# A minibinder against a viral histone-like protein

A phenylalanine on one helix of the target, a viral histone-like protein from Bacillota, lies at the center of this binding site. A tyrosine sits about a turn away, with acidic residues on either side of the pair and a strand nearby. The structures and effects described here come from computational prediction, not measurement, and real binding may differ.

Target sequence: MSNVVTKKDLAEKLAAECNLTKKDATTYVKFVVDEVVASLTNNDTVDLSGLGKFTITERKARKGINPFTKEEIDIPASNAVRFKPSKALKDAVK

Starting binder sequence: MRRAIRRVVRYMRRKGVPRRIIRKARRKMRRAEGNLLAVLVLGIKAMHVADLIAREGKEKAEEFEKIL

Folding the sequences together gives this model.
């Protein structure tokens, strides 16, 4: 079973690598994550060179069937997050 | 991106950074708008400068300003 790398783990590595306090590194990691989320929430594309590209894709409204009543229902439009890995990332994990 | 800049400016104010340095950081970040990575790098640098000033004192502010 693989390990899960969290924001805390990234902050600890950043602190060790850049001679920062854990508190400062935590602030900087949170800043990056929060701004990626904020950009996507604003419907911007987030392109992180070397990692990949995040986009927001609209799923159009459509008709569905209630599985209990078997009646047709309206399913409203929604948004989904899509990630396209960079070539560099794909190559690195081969 | 304007949110990122406001957040960084607020952080610098809380840390007691001289206004001149805050305005410099803000100007650099606004110039980088449209490039998320550049804004993030500048934001981290600005917050790091603020942390250093808070720990070492305002008299060393010009020294740390060079990081920007």
């Amino acid at each position: 079973m693989s390990n899960v790398v969290t924001k805390k783990d990234l902050a600890e590595k950043l602190a060790a690598e850049c001679n920062l306090t854990k508190k400062d590194a935590t602030t900087y990691v949170k800043f990056v994550v929060d701004e990626v989320v904020a950009s996507l929430t604003n419907n911007d594309t987030v392109d992180l060179s070397g990692l990949g590209k995040f986009t927001i894709t609209e799923r159009k409204a459509r008709k569905g069937i209630n599985p209990f009543t078997k009646e047709e229902i309206d399913i409203p439009a929604s948004n989904a997050v899509r990630f396209k890995p960079s070539k560099a990332l794909k190559d690195a994990v081969k | 991106m304007r949110r990122a800049i406001r957040r960084v400016v607020r952080y610098m104010r809380r840390k007691g950074v001289p206004r001149r340095i805050i305005r410099k950081a803000r100007r650099k970040m606004r110039r980088a708008e449209g490039n998320l990575l550049a804004v993030l790098v500048l934001g981290i640098k600005a917050m790091h400068v603020a942390d250093l000033i808070a720990r070492e004192g305002k008299e060393k502010a010009e020294e740390f300003e060079k990081i920007l």

The phenylalanine is target F31 and the tyrosine is target Y28. The 68-residue binder meets them with its first and third helices. Each variant is made from the template, the best design so far, and its edits are carried forward only if it improves on that template.

## Helix 3 and the aromatic pair

The edit I44T puts a small polar residue in helix 3, where isoleucine rests against target Y28 and F31. The predicted verdict is a roughly equivalent binder, so the template stays. Threonine keeps the Y28 contact but loses F31, which suggests that this position does not need the full bulk of isoleucine.

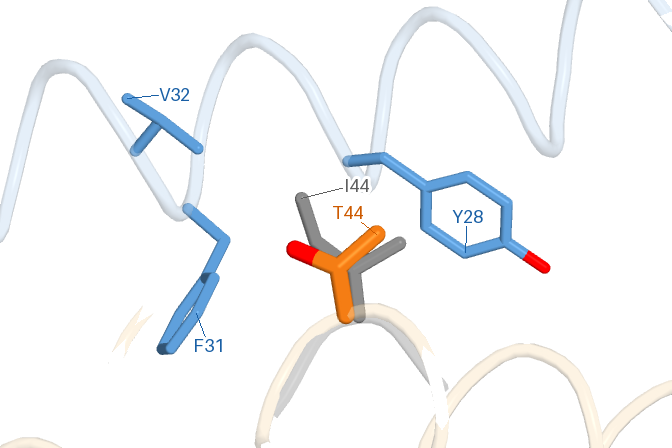
I44T beside target Y28, F31 and V32, with the old side chain in gray, the new one in orange and target residues in blue. Here and below, any dashes link polar atoms that lie close in one sampled model; only those that persist from model to model count as bonds in the text.

One turn along, H48L replaces a histidine that only grazes target L20 and Y28. Predicted affinity decreases relative to the template. The variant cannot be placed reliably on the target, so its contacts offer no explanation. Histidine's flat, polar ring may suit this spot better than a branched hydrocarbon.

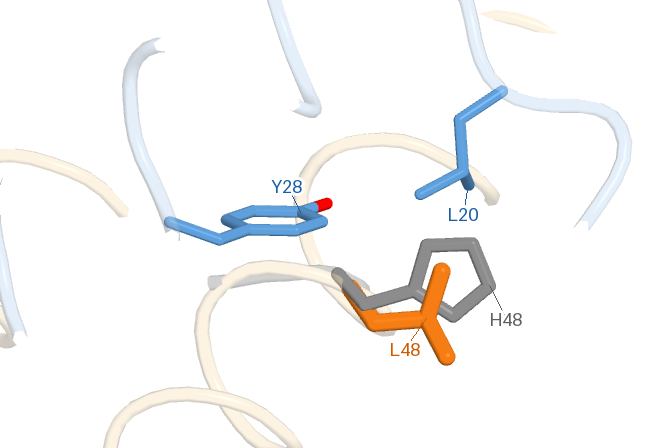
H48L with target L20 and Y28.

## Both helices around target F31

R7K/G43Y edits both contacting helices. R7, in helix 1, lies against target F31 and D34 and forms salt bridges with D34 and E35, though it is also near the positive K30. G43, in helix 3, just brushes target F31. This sequence is predicted to bind far more loosely, and its placement is uncertain. Lysine preserves the charge, so crowding by a tyrosine where there was no side chain is a plausible cause, but neither edit is tested alone.

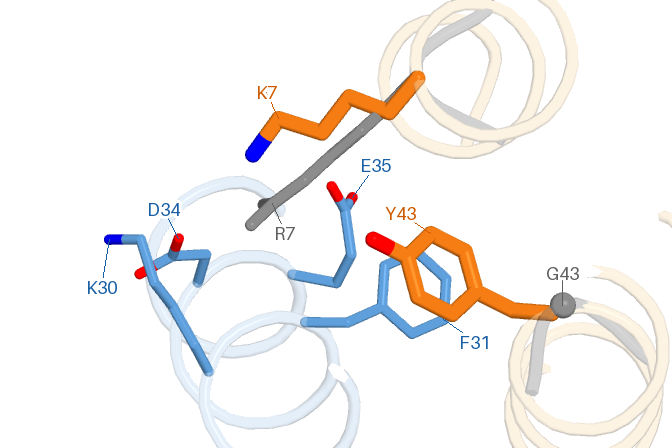
R7K/G43Y laid onto the earlier design's pose, with target K30, F31, D34 and E35.

R7Y/L37T exchanges the same arginine for an aromatic residue and alters L37, a helix 3 leucine that contacts target L48. The predicted verdict is an improved binder, and it becomes the template. Y7 keeps the F31 contact, giving up the salt bridges but also the like charge near target K30. T37 lightly touches target D47 and L48. Those salt bridges appear dispensable, although either edit could account for the gain.

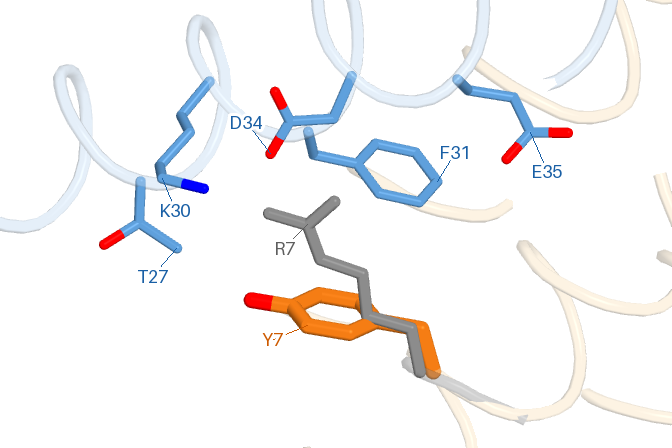
R7Y with target T27, K30, F31, D34 and E35.

In V8E/D51N, the helix 1 valine contacts target F31, while D51, in helix 3, hydrogen-bonds to target Y28 and sits against the like-charged D24. Computed affinity falls far below the template's. N51 hydrogen-bonds to both D24 and Y28, which looks favorable, but E8 brings a carboxylate against the F31 ring. Binder M47 gains target T27, while R3 loses target A38 and I44 loses F31. Burying a charge may cost more than the new hydrogen bond returns, though the two effects are not separated.

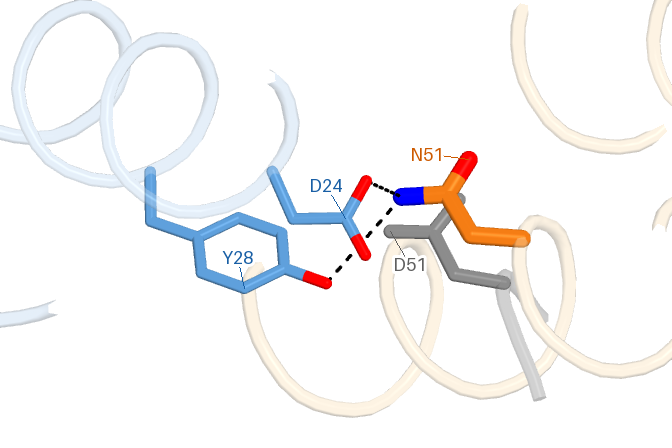
D51N with target D24 and Y28.

Y7E/Y11F changes two helix 1 tyrosines, which touch target F31 and T27 respectively. The sequence is expected to bind much more loosely, and no dependable arrangement emerges. Glutamate would replace a ring with negative charge near target D34 and E35, a likely liability. The loss of the Y11 hydroxyl may also contribute.

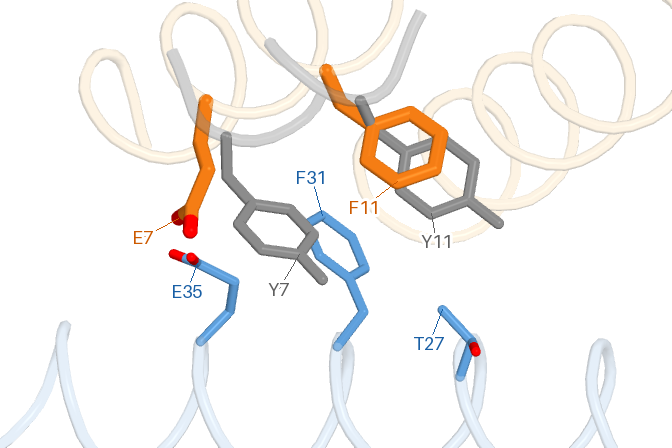
Y7E/Y11F with target T27, F31 and E35.

A4V/H48I enlarges a helix 1 alanine nestled against target F31 and E35, and replaces the histidine, which in this template contacts target Y28. The predicted verdict is a severely impaired binder with an unresolved position on the target. Valine may not fit the space alanine occupies, and isoleucine may share leucine's drawback at position 48.

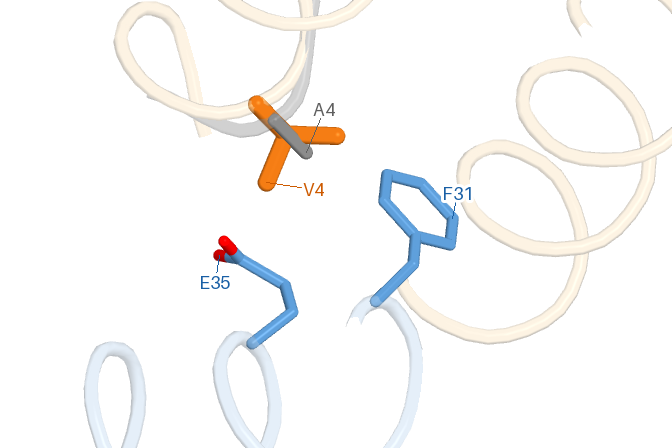
A4V with target F31 and E35.

V8M/L40F enlarges two hydrophobic residues: V8, against target F31, and L40, which reaches from helix 3 to target F31, V32 and E35. Modelled affinity drops sharply, and the complex is poorly defined. Both edits preserve nonpolar character, so excess size or altered shape is the likelier problem.

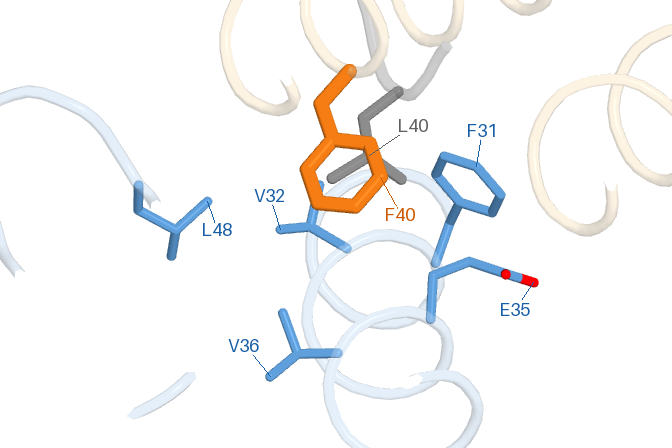
L40F with target F31, V32, E35, V36 and L48.

## Along helix 3, from target strand to target helix

T37V swaps a hydroxyl for a methyl group in the threonine that skims target D47 and L48. The sequence is predicted to bind more loosely. V37 makes no consistent contact with the target, and binder R3 loses its salt bridge to target E35. Because valine and threonine are nearly the same shape, the result suggests that the hydroxyl is useful here.

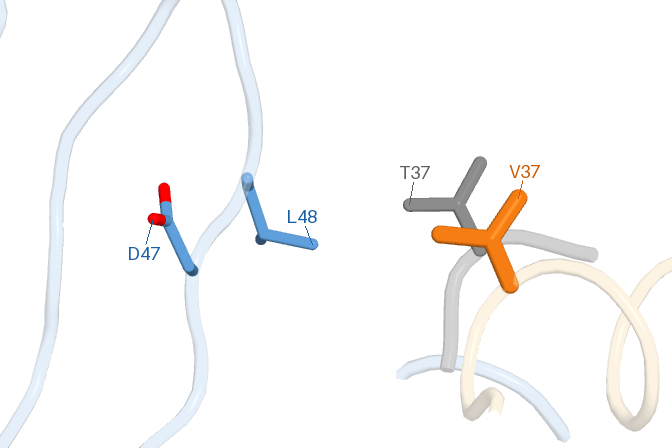
T37V with target D47 and L48.

I44V removes a single carbon from the isoleucine lying against target Y28 and F31. The predicted verdict is an improved binder, and V44 joins the template. Valine retains both aromatic contacts, although binder L40 loses target V32, so the contacts alone do not explain the gain. A compact, nonpolar side chain may simply fit best: threonine is similar in size but polar, and it only matched isoleucine.

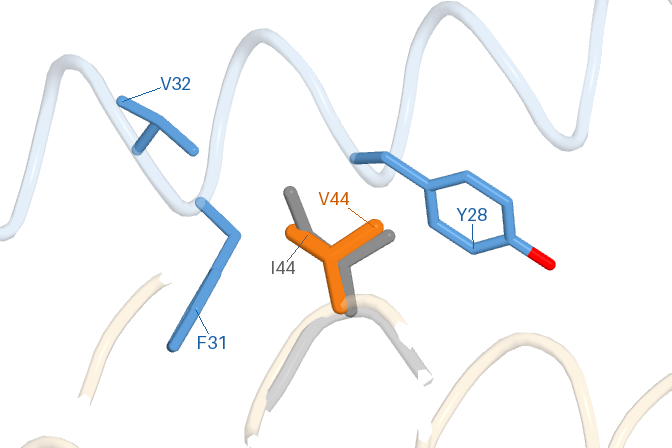
I44V with target Y28, F31 and V32.

M47A/R55Q alters two residues farther along helix 3. M47 spans target Y28 and F31, and R55 forms a salt bridge with target D24. Predicted affinity is greatly reduced, with no trustworthy placement. Alanine would leave the rings less covered and glutamine would remove the charge pairing; either loss could be responsible.

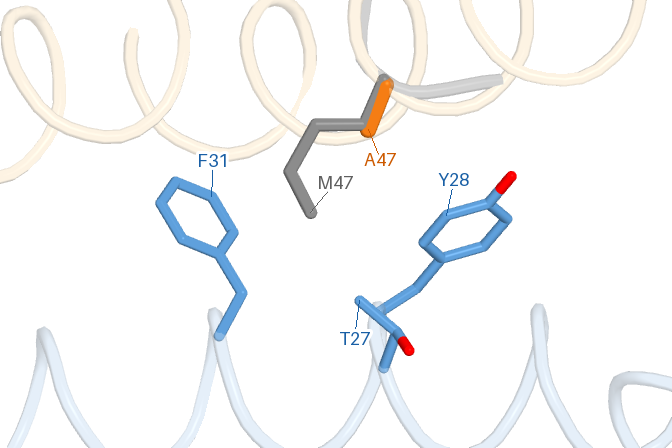
M47A laid onto the earlier design's pose, with target T27, Y28 and F31.

## The hydrophobic center and the binder behind it

Y7I/L40E replaces the tyrosine on target F31 and the leucine that now contacts target F31 and E35. This sequence is predicted to bind far less tightly, and where it would sit is unclear. E40 would put negative charge on a nonpolar patch beside an acidic residue, a probable penalty. Losing the ring at position 7 may add to it.

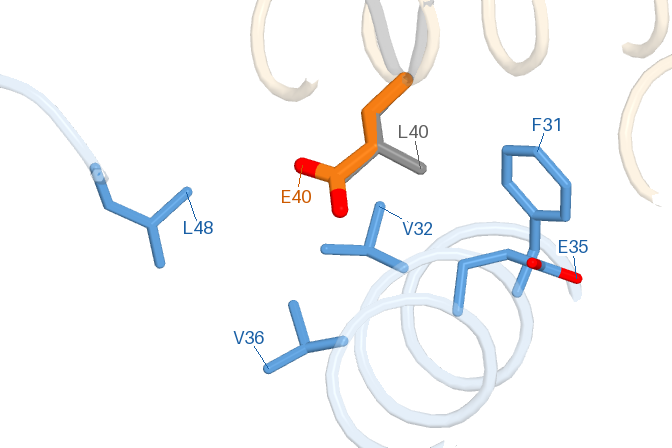
L40E laid onto the earlier design's pose, with target F31, V32, E35, V36 and L48.

G43Q/V44L adds bulk at adjacent helix 3 positions, where glycine brushes target F31 and valine contacts target Y28 and F31. The computed verdict is a strongly impaired binder that settles into no clear orientation. Both variants that give position 43 a side chain fare badly, consistent with tight space there, but each carries a second edit.

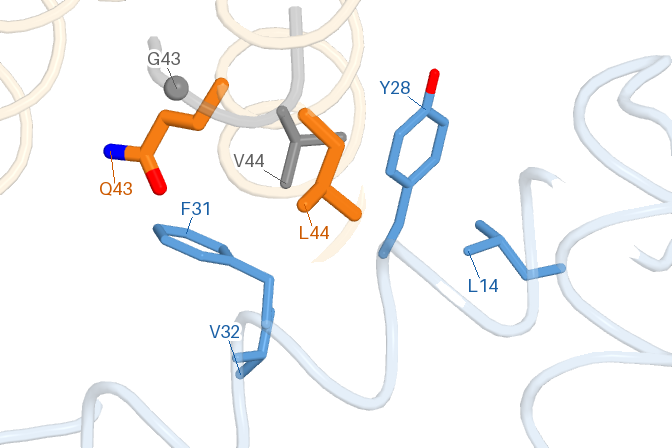
G43Q/V44L with target L14, Y28, F31 and V32.

M29L changes a helix 2 methionine that has no regular contact with the target. Predicted affinity roughly matches the template's, and the edit is not kept. L29 also stays clear of the target, while binder L40 regains target V32. A conservative exchange away from the interface would be expected to matter little.

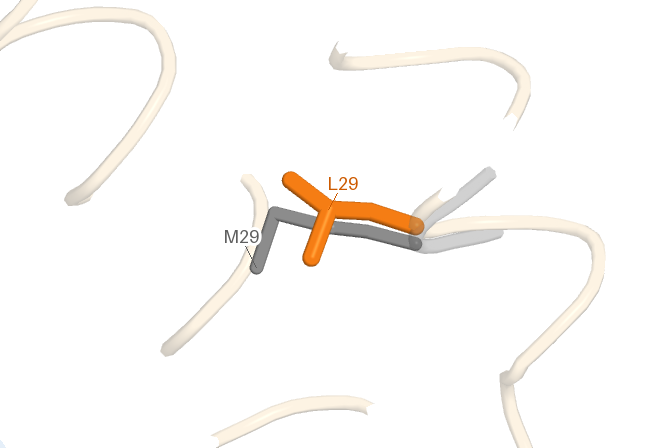
M29L, with no target residue close enough to be drawn.

A4L/H48I puts leucine in place of the alanine against target F31 and E35, and isoleucine in place of the histidine, now touching target L20 and Y28. The sequence is expected to bind much more weakly, and its contacts cannot be read with confidence. Crowding at position 4 is again plausible, but both enlargements there come with H48I, which could itself explain the losses.

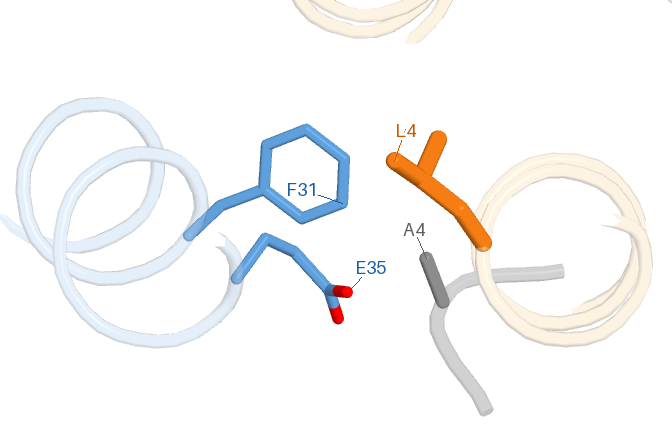
A4L with target F31 and E35.

## The start of helix 3 and the adjoining patch

E33R/L36S reverses the charge of a loop residue with no lasting target contact, and replaces the helix 3 leucine that touches target V46. The predicted verdict is a greatly improved binder, which becomes the template. R33 still makes no consistent contact, but S36 hydrogen-bonds to the backbone of target D47. Binder T37 gains a hydrogen bond to target S49, M1 takes up the V46 contact, and L40 trades target E35 for V32. Small hydroxyl residues seem to suit the backbone groups along this strand. Arginine may help through longer-range attraction to the acidic site, so serine cannot take sole credit.

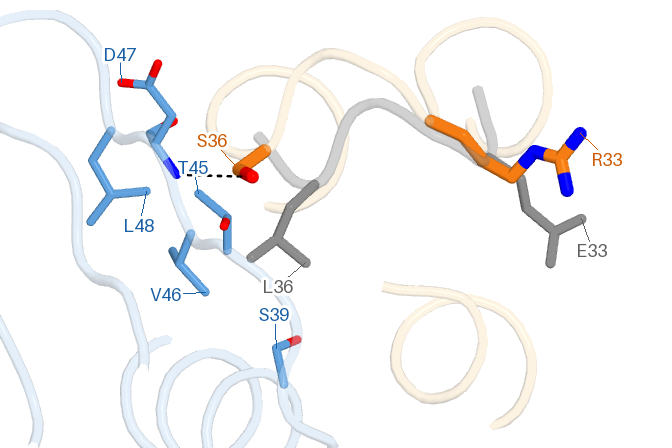
E33R/L36S with target S39, T45, V46, D47 and L48.

L40G/M47L removes the side chain resting on target F31 and V32, and changes the methionine across target Y28 and F31. Predicted affinity decreases steeply, and the binding geometry is uncertain. Glycine would leave a cavity and may loosen helix 3, while branched leucine may not follow methionine's path over the rings.

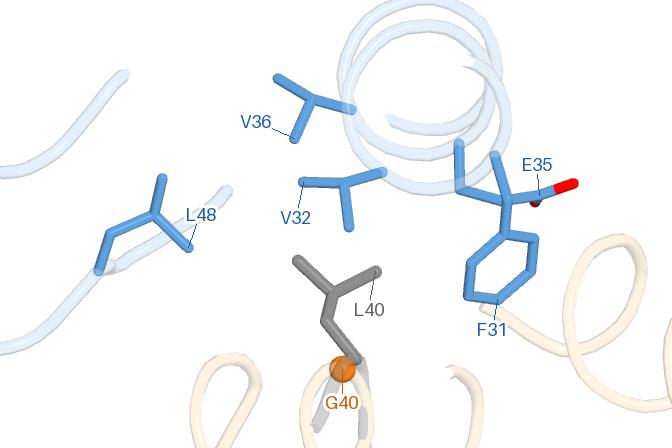
L40G laid onto the earlier design's pose, with target F31, V32, E35, V36 and L48.

## The interface as a whole

The best design carries R7Y/E33R/L36S/L37T/I44V. It is predicted to bind far better than the starting sequence, with a confidently modelled interface.

Final binder sequence: MRRAIRYVVRYMRRKGVPRRIIRKARRKMRRARGNSTAVLVLGVKAMHVADLIAREGKEKAEEFEKIL

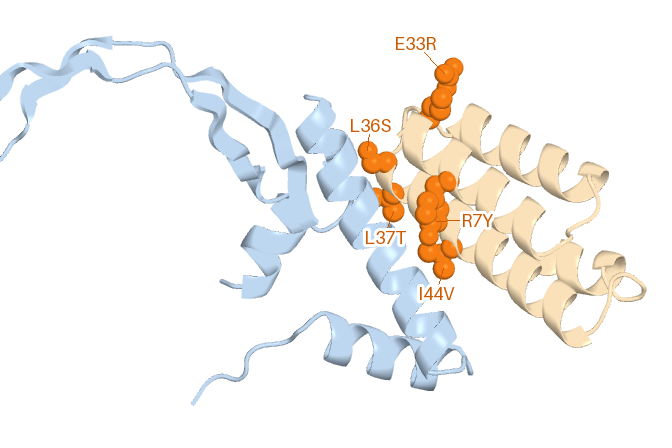
The final complex, with the target in pale blue, the binder in pale orange and side chains that differ from the start as orange spheres.

The predictions favor a close, largely nonpolar enclosure of target F31, formed by binder A4, Y7, V8, L40, V44 and M47, with V44 and M47 also covering target Y28. This means an aromatic ring at 7, compact side chains at 4, 8 and 44, leucine at 40, flexible methionine at 47 and glycine left at 43. Apart from V44, these preferences rest on paired edits and are tentative.

Around that center, the predictions favor polar partners. Binder S36 and T37 offer hydroxyls to target D47 and S49, and H48 lies against target L20 and Y28. Binder D51 hydrogen-bonds to target Y28, while R3 and R55 pair with target E35 and D24. The changes to avoid, by the same predictions, are acidic side chains against target F31, added bulk around its ring, removal of the side chains covering it, and purely hydrocarbon replacements for binder T37 or H48.